Q: The target is Protein S100: MSELEKAMMALIEVFHQYSRKEGDKRKLKKSELKELINNELTHFLEEIKEQEAVDKVMETLDSDGDGECDFQEFMAFIAMITAACHEFFTQE

The starting nanobody, numbered sequentially like the target, is: QLQLVESGGGLVQAGGSMRLSCAASGSSSKSPSGWHRQAPGKQRELVAAIIADRTRYDDSVKGRFTISRDNTKNTVYLQMNSLKVEDTAVYYCARRELLEYYYDYWGQGTQVTVSS

Co-folded model of the target and the binder:
């Protein structure tokens, strides 16, 4: 597998690692999203300690309004962060 | 309101070294951070950036400059070695907030003057 393919598989695997813990195993609850951010994005984001911060992130991601984050919404989140980092490196 | 404060600039002889500091208040210590410079009559250019554990440098400073950060002090550094007259510029630090509308904060700048 190429480096790009490995990265794609890692995203899928990390999402399911957290989404399958409780409830609908195809979606991330607020608690699972908080856990994912705090465990897997430690070099990009400050640890989320307050419920208000979790609520704000979920509100941004939850386009269908069901209070949970599906894989497509998760990918949009990752793309948003990755693009912001890339733009900063290139001044774009 | 977030504020970035640069320090450490001044006059230095060519071949010398200088360390710039950028202290921040109210932002994530892990936010993407960088240094830009603007010489008189020139466009502002990226010098160095740090995101997570990764750094990137303009080719003109690679091997001579090092960006680093101290998350406990919410401070980003630029160590400048083997300075050249061409490095003379106003140096600005910048930081990007990732979770709040992706906008950049800039310092007011610090003058670095390299004399021959």
């Amino acid at each position: 597998m190429s480096e790009l393919e490995k990265a794609m598989m890692a995203l899928i695997e990390v999402f399911h690692q957290y989404s399958r813990k409780e409830g609908d195993k195809r979606k991330l609850k607020k608690s699972e999203l908080k856990e994912l951010i705090n465990n897997e994005l430690t070099h990009f984001l400050e640890e989320i300690k307050e419920q208000e911060a979790v609520d704000k992130v979920m509100e941004t991601l939850d386009s269908d309004g069901d209070g949970e984050c599906d894989f497509q919404e998760f990918m949009a989140f990752i793309a948003m962060i990755t693009a912001a980092c890339h733009e900063f490196f290139t001044q774009e | 309101q977030l504020q970035l404060v640069e320090s450490g600039g001044g006059l230095v002889q060519a071949g010398g070294s200088m360390r710039l500091s950028c202290a921040a208040s109210g932002s994530s210590s892990k936010s993407p951070s960088g240094w830009h410079r603007q010489a008189p009559g020139k466009q502002r250019e990226l010098v160095a950036a740090i995101i997570a554990d990764r750094t990137r440098y303009d080719d003109s400073v690679k091997g001579r400059f090092t960006i680093s950060r101290d998350n406990t002090k919410n401070t980003v550094y630029l160590q400048m070695n083997s300075l050249k007259v061409e490095d003379t510029a106003v140096y600005y630090c910048a930081r990007r907030e990732l979770l709040e509308y992706y906008y950049d904060y800039w310092g007011q700048g610090t003058q670095v003057t390299v004399s021959s």

A: All structures and mutation effects here are inferred from computed predictions of the interface, not measured.

Q: The first trial is p.Arg96Lys + p.Tyr102Leu, in the binder's CDR3. What do the original residues touch, and what happens?

A: Arg96 forms a salt bridge with target Glu87, hydrogen-bonds to the Ala84 backbone and lies against Ala84 and Phe88. Tyr102 meets target Met80 and Ala84. The result is a predicted loss, with no reliable binding pose. Lysine keeps the charge but may miss arginine's broader hydrogen bonding, though either mutation could be responsible.

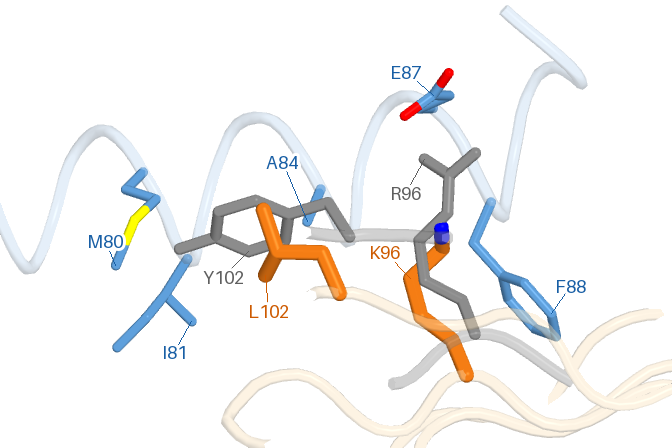
Here p.Arg96Lys + p.Tyr102Leu appears near target Met80, Ala84 and Glu87, with old side chains gray, new ones orange and target residues blue. Dashes in these pictures mark polar contacts in a single prediction; only those that persist from model to model count as bonds in the text.

Q: What about p.Ser28Lys + p.Arg96Gly?

A: Ser28 in CDR1 grazes target Glu46, while Arg96 holds its salt bridge. This is also a predicted loss, and the binder's placement is uncertain. Removing the arginine side chain is a plausible cause, but it isn't isolated.

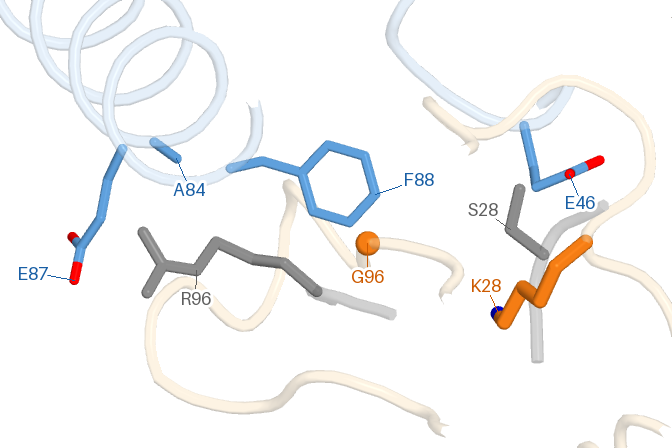
The mutations p.Ser28Lys + p.Arg96Gly are shown with target Glu46, Glu87 and Phe88.

Q: And p.Ser33Phe + p.Arg96Asn?

A: Ser33 in CDR1 brushes target Phe88, which the binder's Arg96 also contacts. A predicted loss follows, without a dependable pose. Asparagine cannot form the salt bridge, and phenylalanine may add crowding.

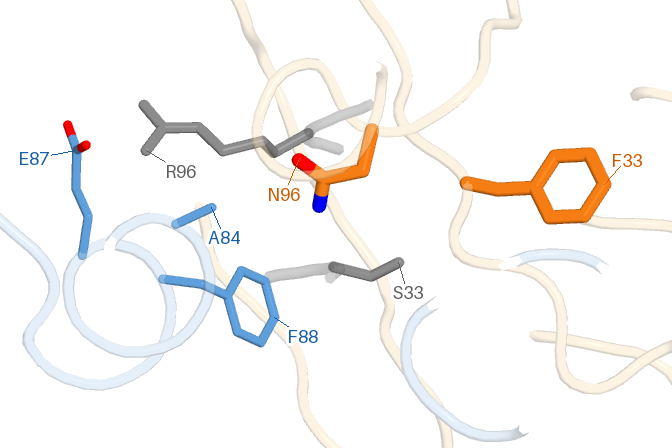
Target Ala84, Glu87 and Phe88 accompany p.Ser33Phe + p.Arg96Asn.

Q: How does p.Ser29His + p.Ser33Tyr fare?

A: Ser29 in CDR1 has a backbone hydrogen bond to target Glu46, and Ser33 lies at the edge of target Phe88. The pair gives a predicted loss and no settled pose. Both aromatic replacements of Ser33 accompany losses, hinting at limited room, but neither comes alone.

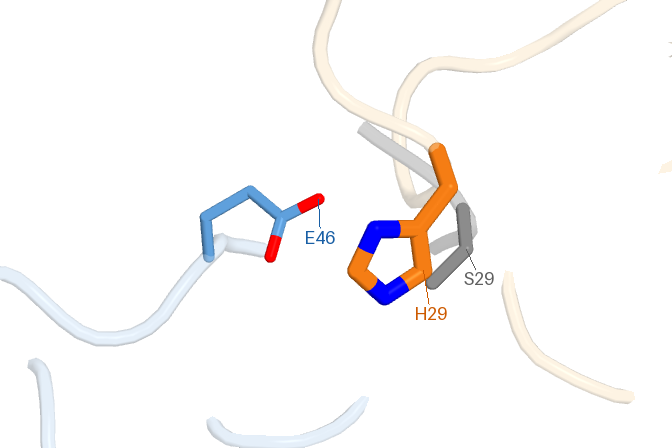
The mutation p.Ser29His is shown beside target Glu46.

Q: What does p.Ala94Trp do?

A: Ala94 in CDR3 rests against target Phe88. Replacing it brings a predicted loss, with the complex left uncertain. Tryptophan is probably too large for a space that suits a methyl group.

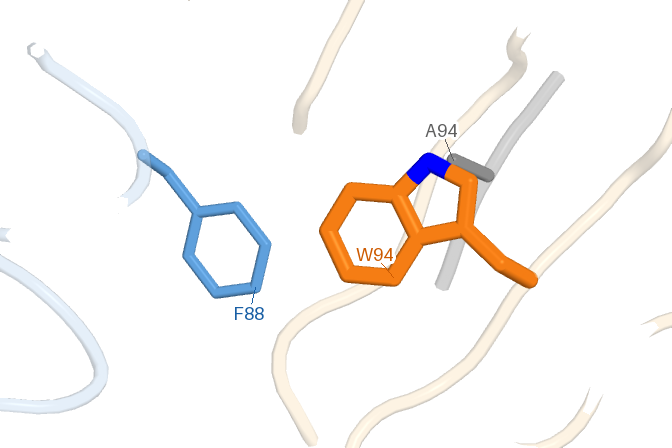
Target Phe88 is drawn with p.Ala94Trp.

Q: What about p.Ile50Gln + p.Ala52Val + p.Arg56Tyr, in CDR2?

A: Ile50 skims target Phe89, Ala52 contacts target His43, and Arg56 leans on that same Phe89. Together they produce a predicted loss. No trustworthy pose emerges to show which matters.

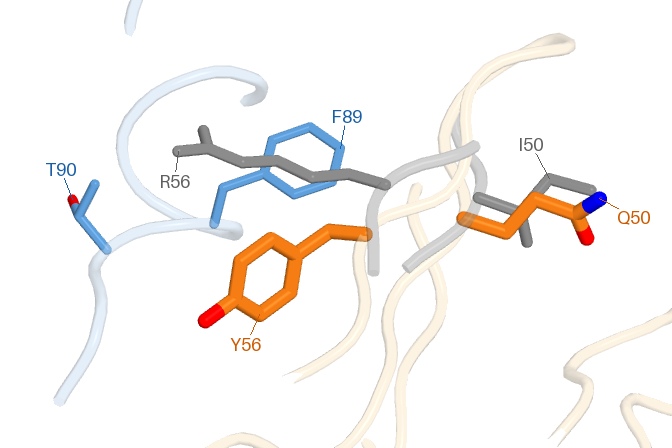
The mutations p.Ile50Gln + p.Arg56Tyr appear with target Phe89 and Thr90.

Q: And p.Lys30His + p.Pro32Tyr + p.Arg56Ala?

A: In CDR1, Lys30 hydrogen-bonds to the target's Thr42 backbone and touches its Glu46, while Pro32 meets target Phe88. Arg56 contacts target Phe89. This is a predicted loss, with no clear placement. A charge, a rigid proline and a long side chain all go at once, so the cause stays open.

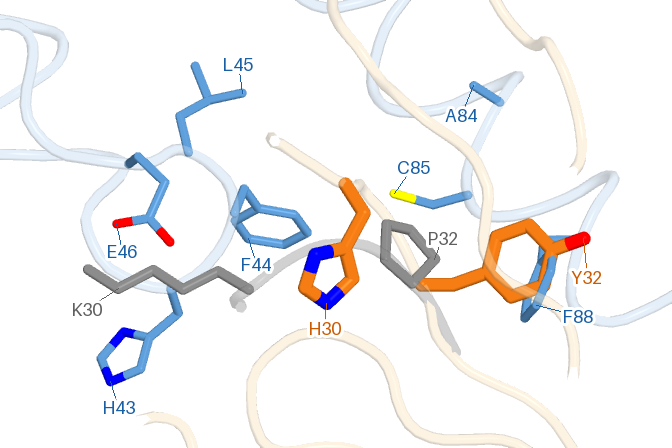
The variant is overlaid on the earlier pose to show p.Lys30His + p.Pro32Tyr near target His43, Glu46 and Phe88.

Q: What happens with p.Arg56Leu alone?

A: Swapping out the arginine beside target Phe89 gives a predicted loss and an unreliable pose. Leucine might seem suited to an aromatic neighbor, but hydrophobicity alone is apparently not enough here.

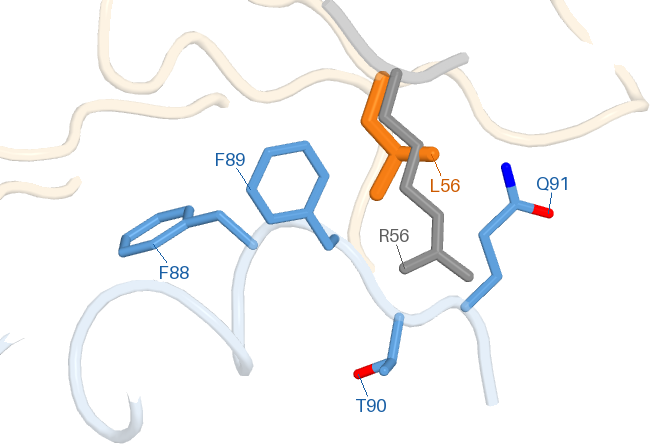
Target Phe88 through Gln91 are shown with p.Arg56Leu.

Q: And p.Gly34Trp?

A: Gly34 in CDR1 has only glancing contact with target Phe88. The outcome is a predicted loss, again without a convincing pose, so the starting design remains the incumbent. The large ring may crowd the interface or disturb the nanobody's fold.

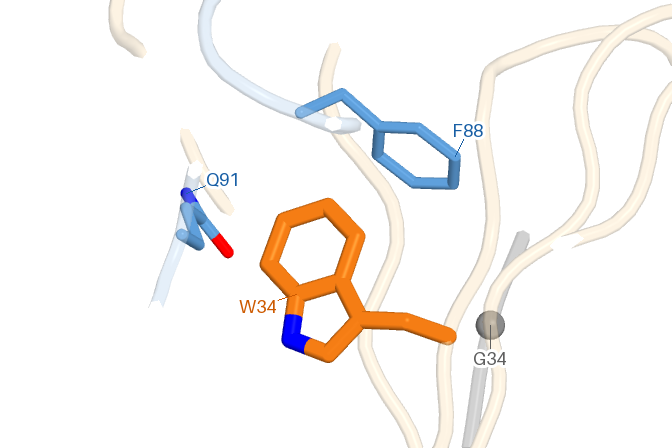
The mutation p.Gly34Trp appears with target Phe88 and Gln91.

Q: How about p.Ala52Leu?

A: Ala52 sits against target His43. The prediction is essentially unchanged, and the incumbent stays. Leu52 reaches target Phe44 as well as His43, but the binder's Ile51 loses its Phe44 contact, so the two effects may cancel.

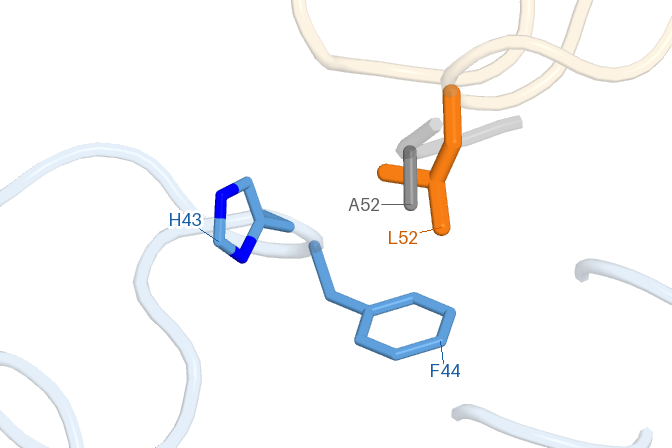
Target His43 and Phe44 are drawn beside p.Ala52Leu.

Q: What does p.Arg56Asn do?

A: Arg56 still rests on target Phe89. This mutation brings a predicted gain and enters the incumbent. Asn56 keeps that contact and hydrogen-bonds to the Phe89 backbone, so its short polar side chain probably supplies what leucine cannot. Elsewhere, binder Leu98 and Leu99 gain backbone hydrogen bonds to target Glu46, framework Leu46 reaches target Thr90, and binder Ala49 loses target Phe88.

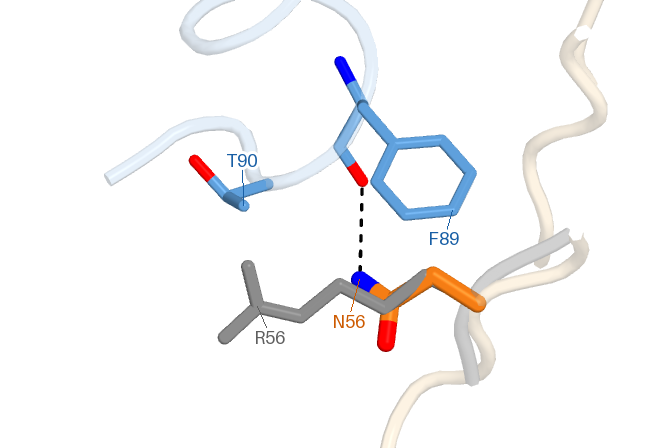
The mutation p.Arg56Asn is shown with target Phe89 and Thr90.

Q: What about p.Ala52Thr + p.Thr55Ile + p.Leu98Ile?

A: In CDR2, Ala52 touches target His43 and Thr55 grazes target Phe89. Leu98 in CDR3 nestles against target Leu45, Ile81 and Ala84, besides its bond to Glu46. Against the new incumbent, this is a predicted loss. Thr52 adds target Phe44, Ile55 stays peripheral, and Ile98 keeps the packing. However, binder positions 98 and 99 lose their backbone bonds to Glu46. That may outweigh new hydrogen bonds from binder Ser27 and Tyr102 to target Glu46 and Met80, respectively.

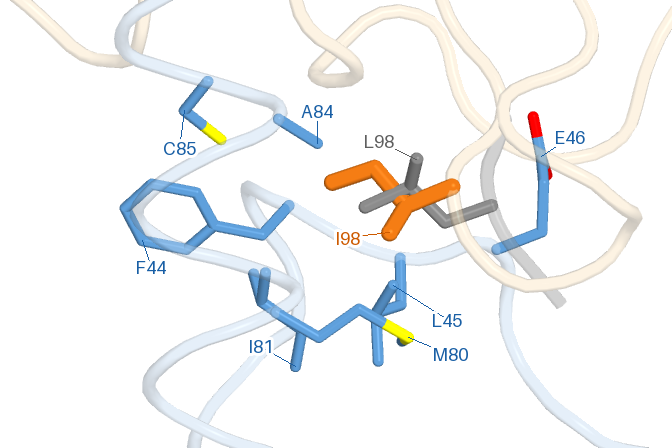
Target Leu45, Glu46, Ile81 and Ala84 appear around p.Leu98Ile.

Q: And p.Ser31Gly + p.Leu99Met + p.Tyr102Arg?

A: Ser31 in CDR1 brushes target Thr42 and His43. Leu99 contacts target Leu45, Glu46, Ile48, Val57 and Phe77, while Tyr102 now has no consistent partner. The set yields a predicted gain, and all three are carried forward.

Gly31 makes backbone-to-backbone hydrogen bonds with target His43 and Phe44, perhaps because glycine lets the loop approach closely. Met99 keeps the hydrophobic Leu45, Val57 and Phe77 contacts without the Glu46 bond, and Arg102 forms a salt bridge with target Glu87. Binder Ser29 and Lys30 also regain their original hydrogen bonds. No one mutation can take the credit.

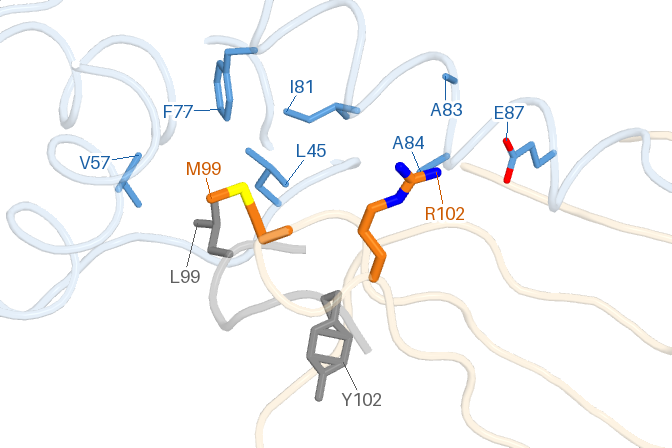
The mutations p.Leu99Met + p.Tyr102Arg appear with target Leu45, Val57, Phe77 and Glu87.

Q: How does p.Arg102Thr fare?

A: Arg102 pairs with target Glu87, and replacing it is a predicted loss, so arginine stays. Thr102 only skims target Ala84, while binder Leu98 and Met99 lose target Ile81 and Phe77, respectively. This suggests that a long, positive side chain helps here, possibly by steadying CDR3.

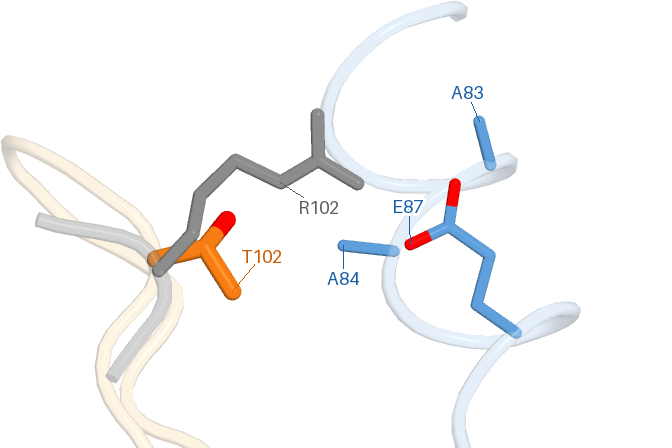
Target Ala83, Ala84 and Glu87 are shown with p.Arg102Thr.

Q: What about p.Ser28Lys + p.Ile51Leu?

A: Ser28 now hydrogen-bonds to target Glu46, and Ile51 in CDR2 contacts target Phe44, Cys85 and Phe89. A predicted gain makes this the incumbent. Lys28 lies against Glu46 without a modelled salt bridge, and Leu51 trades Cys85 for target His43. Framework Leu46 gains a backbone hydrogen bond to target Gln91, although binder Glu97 comes near the like-charged Glu46. A better fit among the aromatic rings may help, but the two mutations' effects can't be separated.

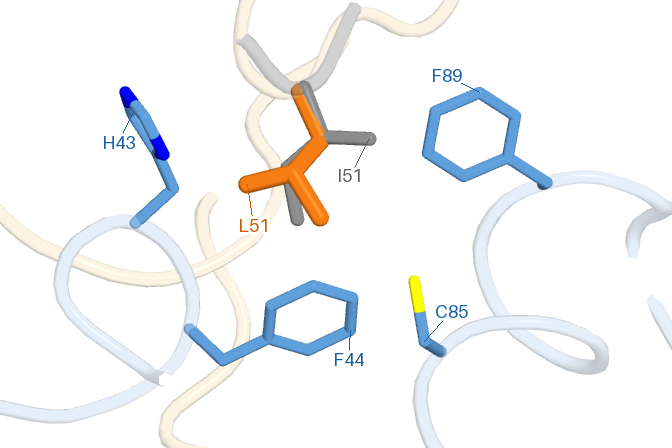
The mutation p.Ile51Leu is drawn among target His43, Phe44, Cys85 and Phe89.

Q: And p.Ser33Ala?

A: Ser33 still makes only faint contact with target Phe88. The prediction is about level, so serine stays. Ala33 is just as marginal, and the bond from binder Leu46 to target Gln91 disappears. The hydroxyl seems to contribute little.

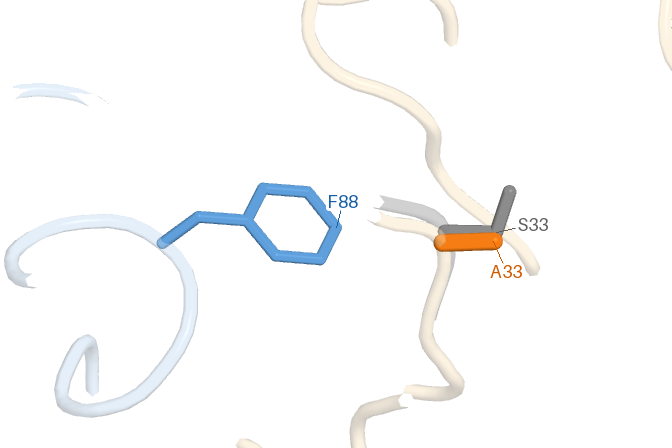
Target Phe88 is shown beside p.Ser33Ala.

Q: Which design is best overall?

A: The incumbent carrying p.Ser28Lys + p.Ser31Gly + p.Ile51Leu + p.Arg56Asn + p.Leu99Met + p.Tyr102Arg. It shows a large predicted gain over the start, with moderate confidence in the modelled interface.

Its sequence is: QLQLVESGGGLVQAGGSMRLSCAASGSKSKGPSGWHRQAPGKQRELVAAILADRTNYDDSVKGRFTISRDNTKNTVYLQMNSLKVEDTAVYYCARRELMEYRYDYWGQGTQVTVSS

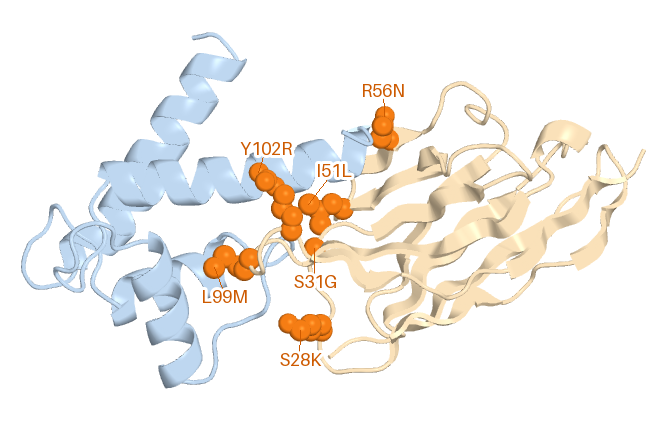
The whole final complex shows the target in pale blue and the binder in pale orange, with side chains that differ from the start as orange spheres.

Q: What does this target want from a binder?

A: The predictions favor hydrophobic packing bordered by polar contacts. Binder Leu98 and Met99 cover the target's nonpolar surface around Phe44, Leu45, Val57, Phe77 and Ile81. Binder Pro32, Ala49, Leu51 and Ala94 fit against the patch formed by target Phe88 and Phe89.

Around that core, they favor arginines at binder positions 96 and 102 facing target Glu87, and asparagine at 56 to bond with the target's Phe89 backbone. CDR1 runs closely along target Thr42 to Glu46, with glycine at 31, though that mutation is favored only as part of a set.

They argue against tryptophan at binder positions 34 and 94, leucine at 56 and threonine at 102. Replacing Arg96 or putting aromatic rings at 32 or 33 also looks unfavorable, but that evidence comes only from combined mutations.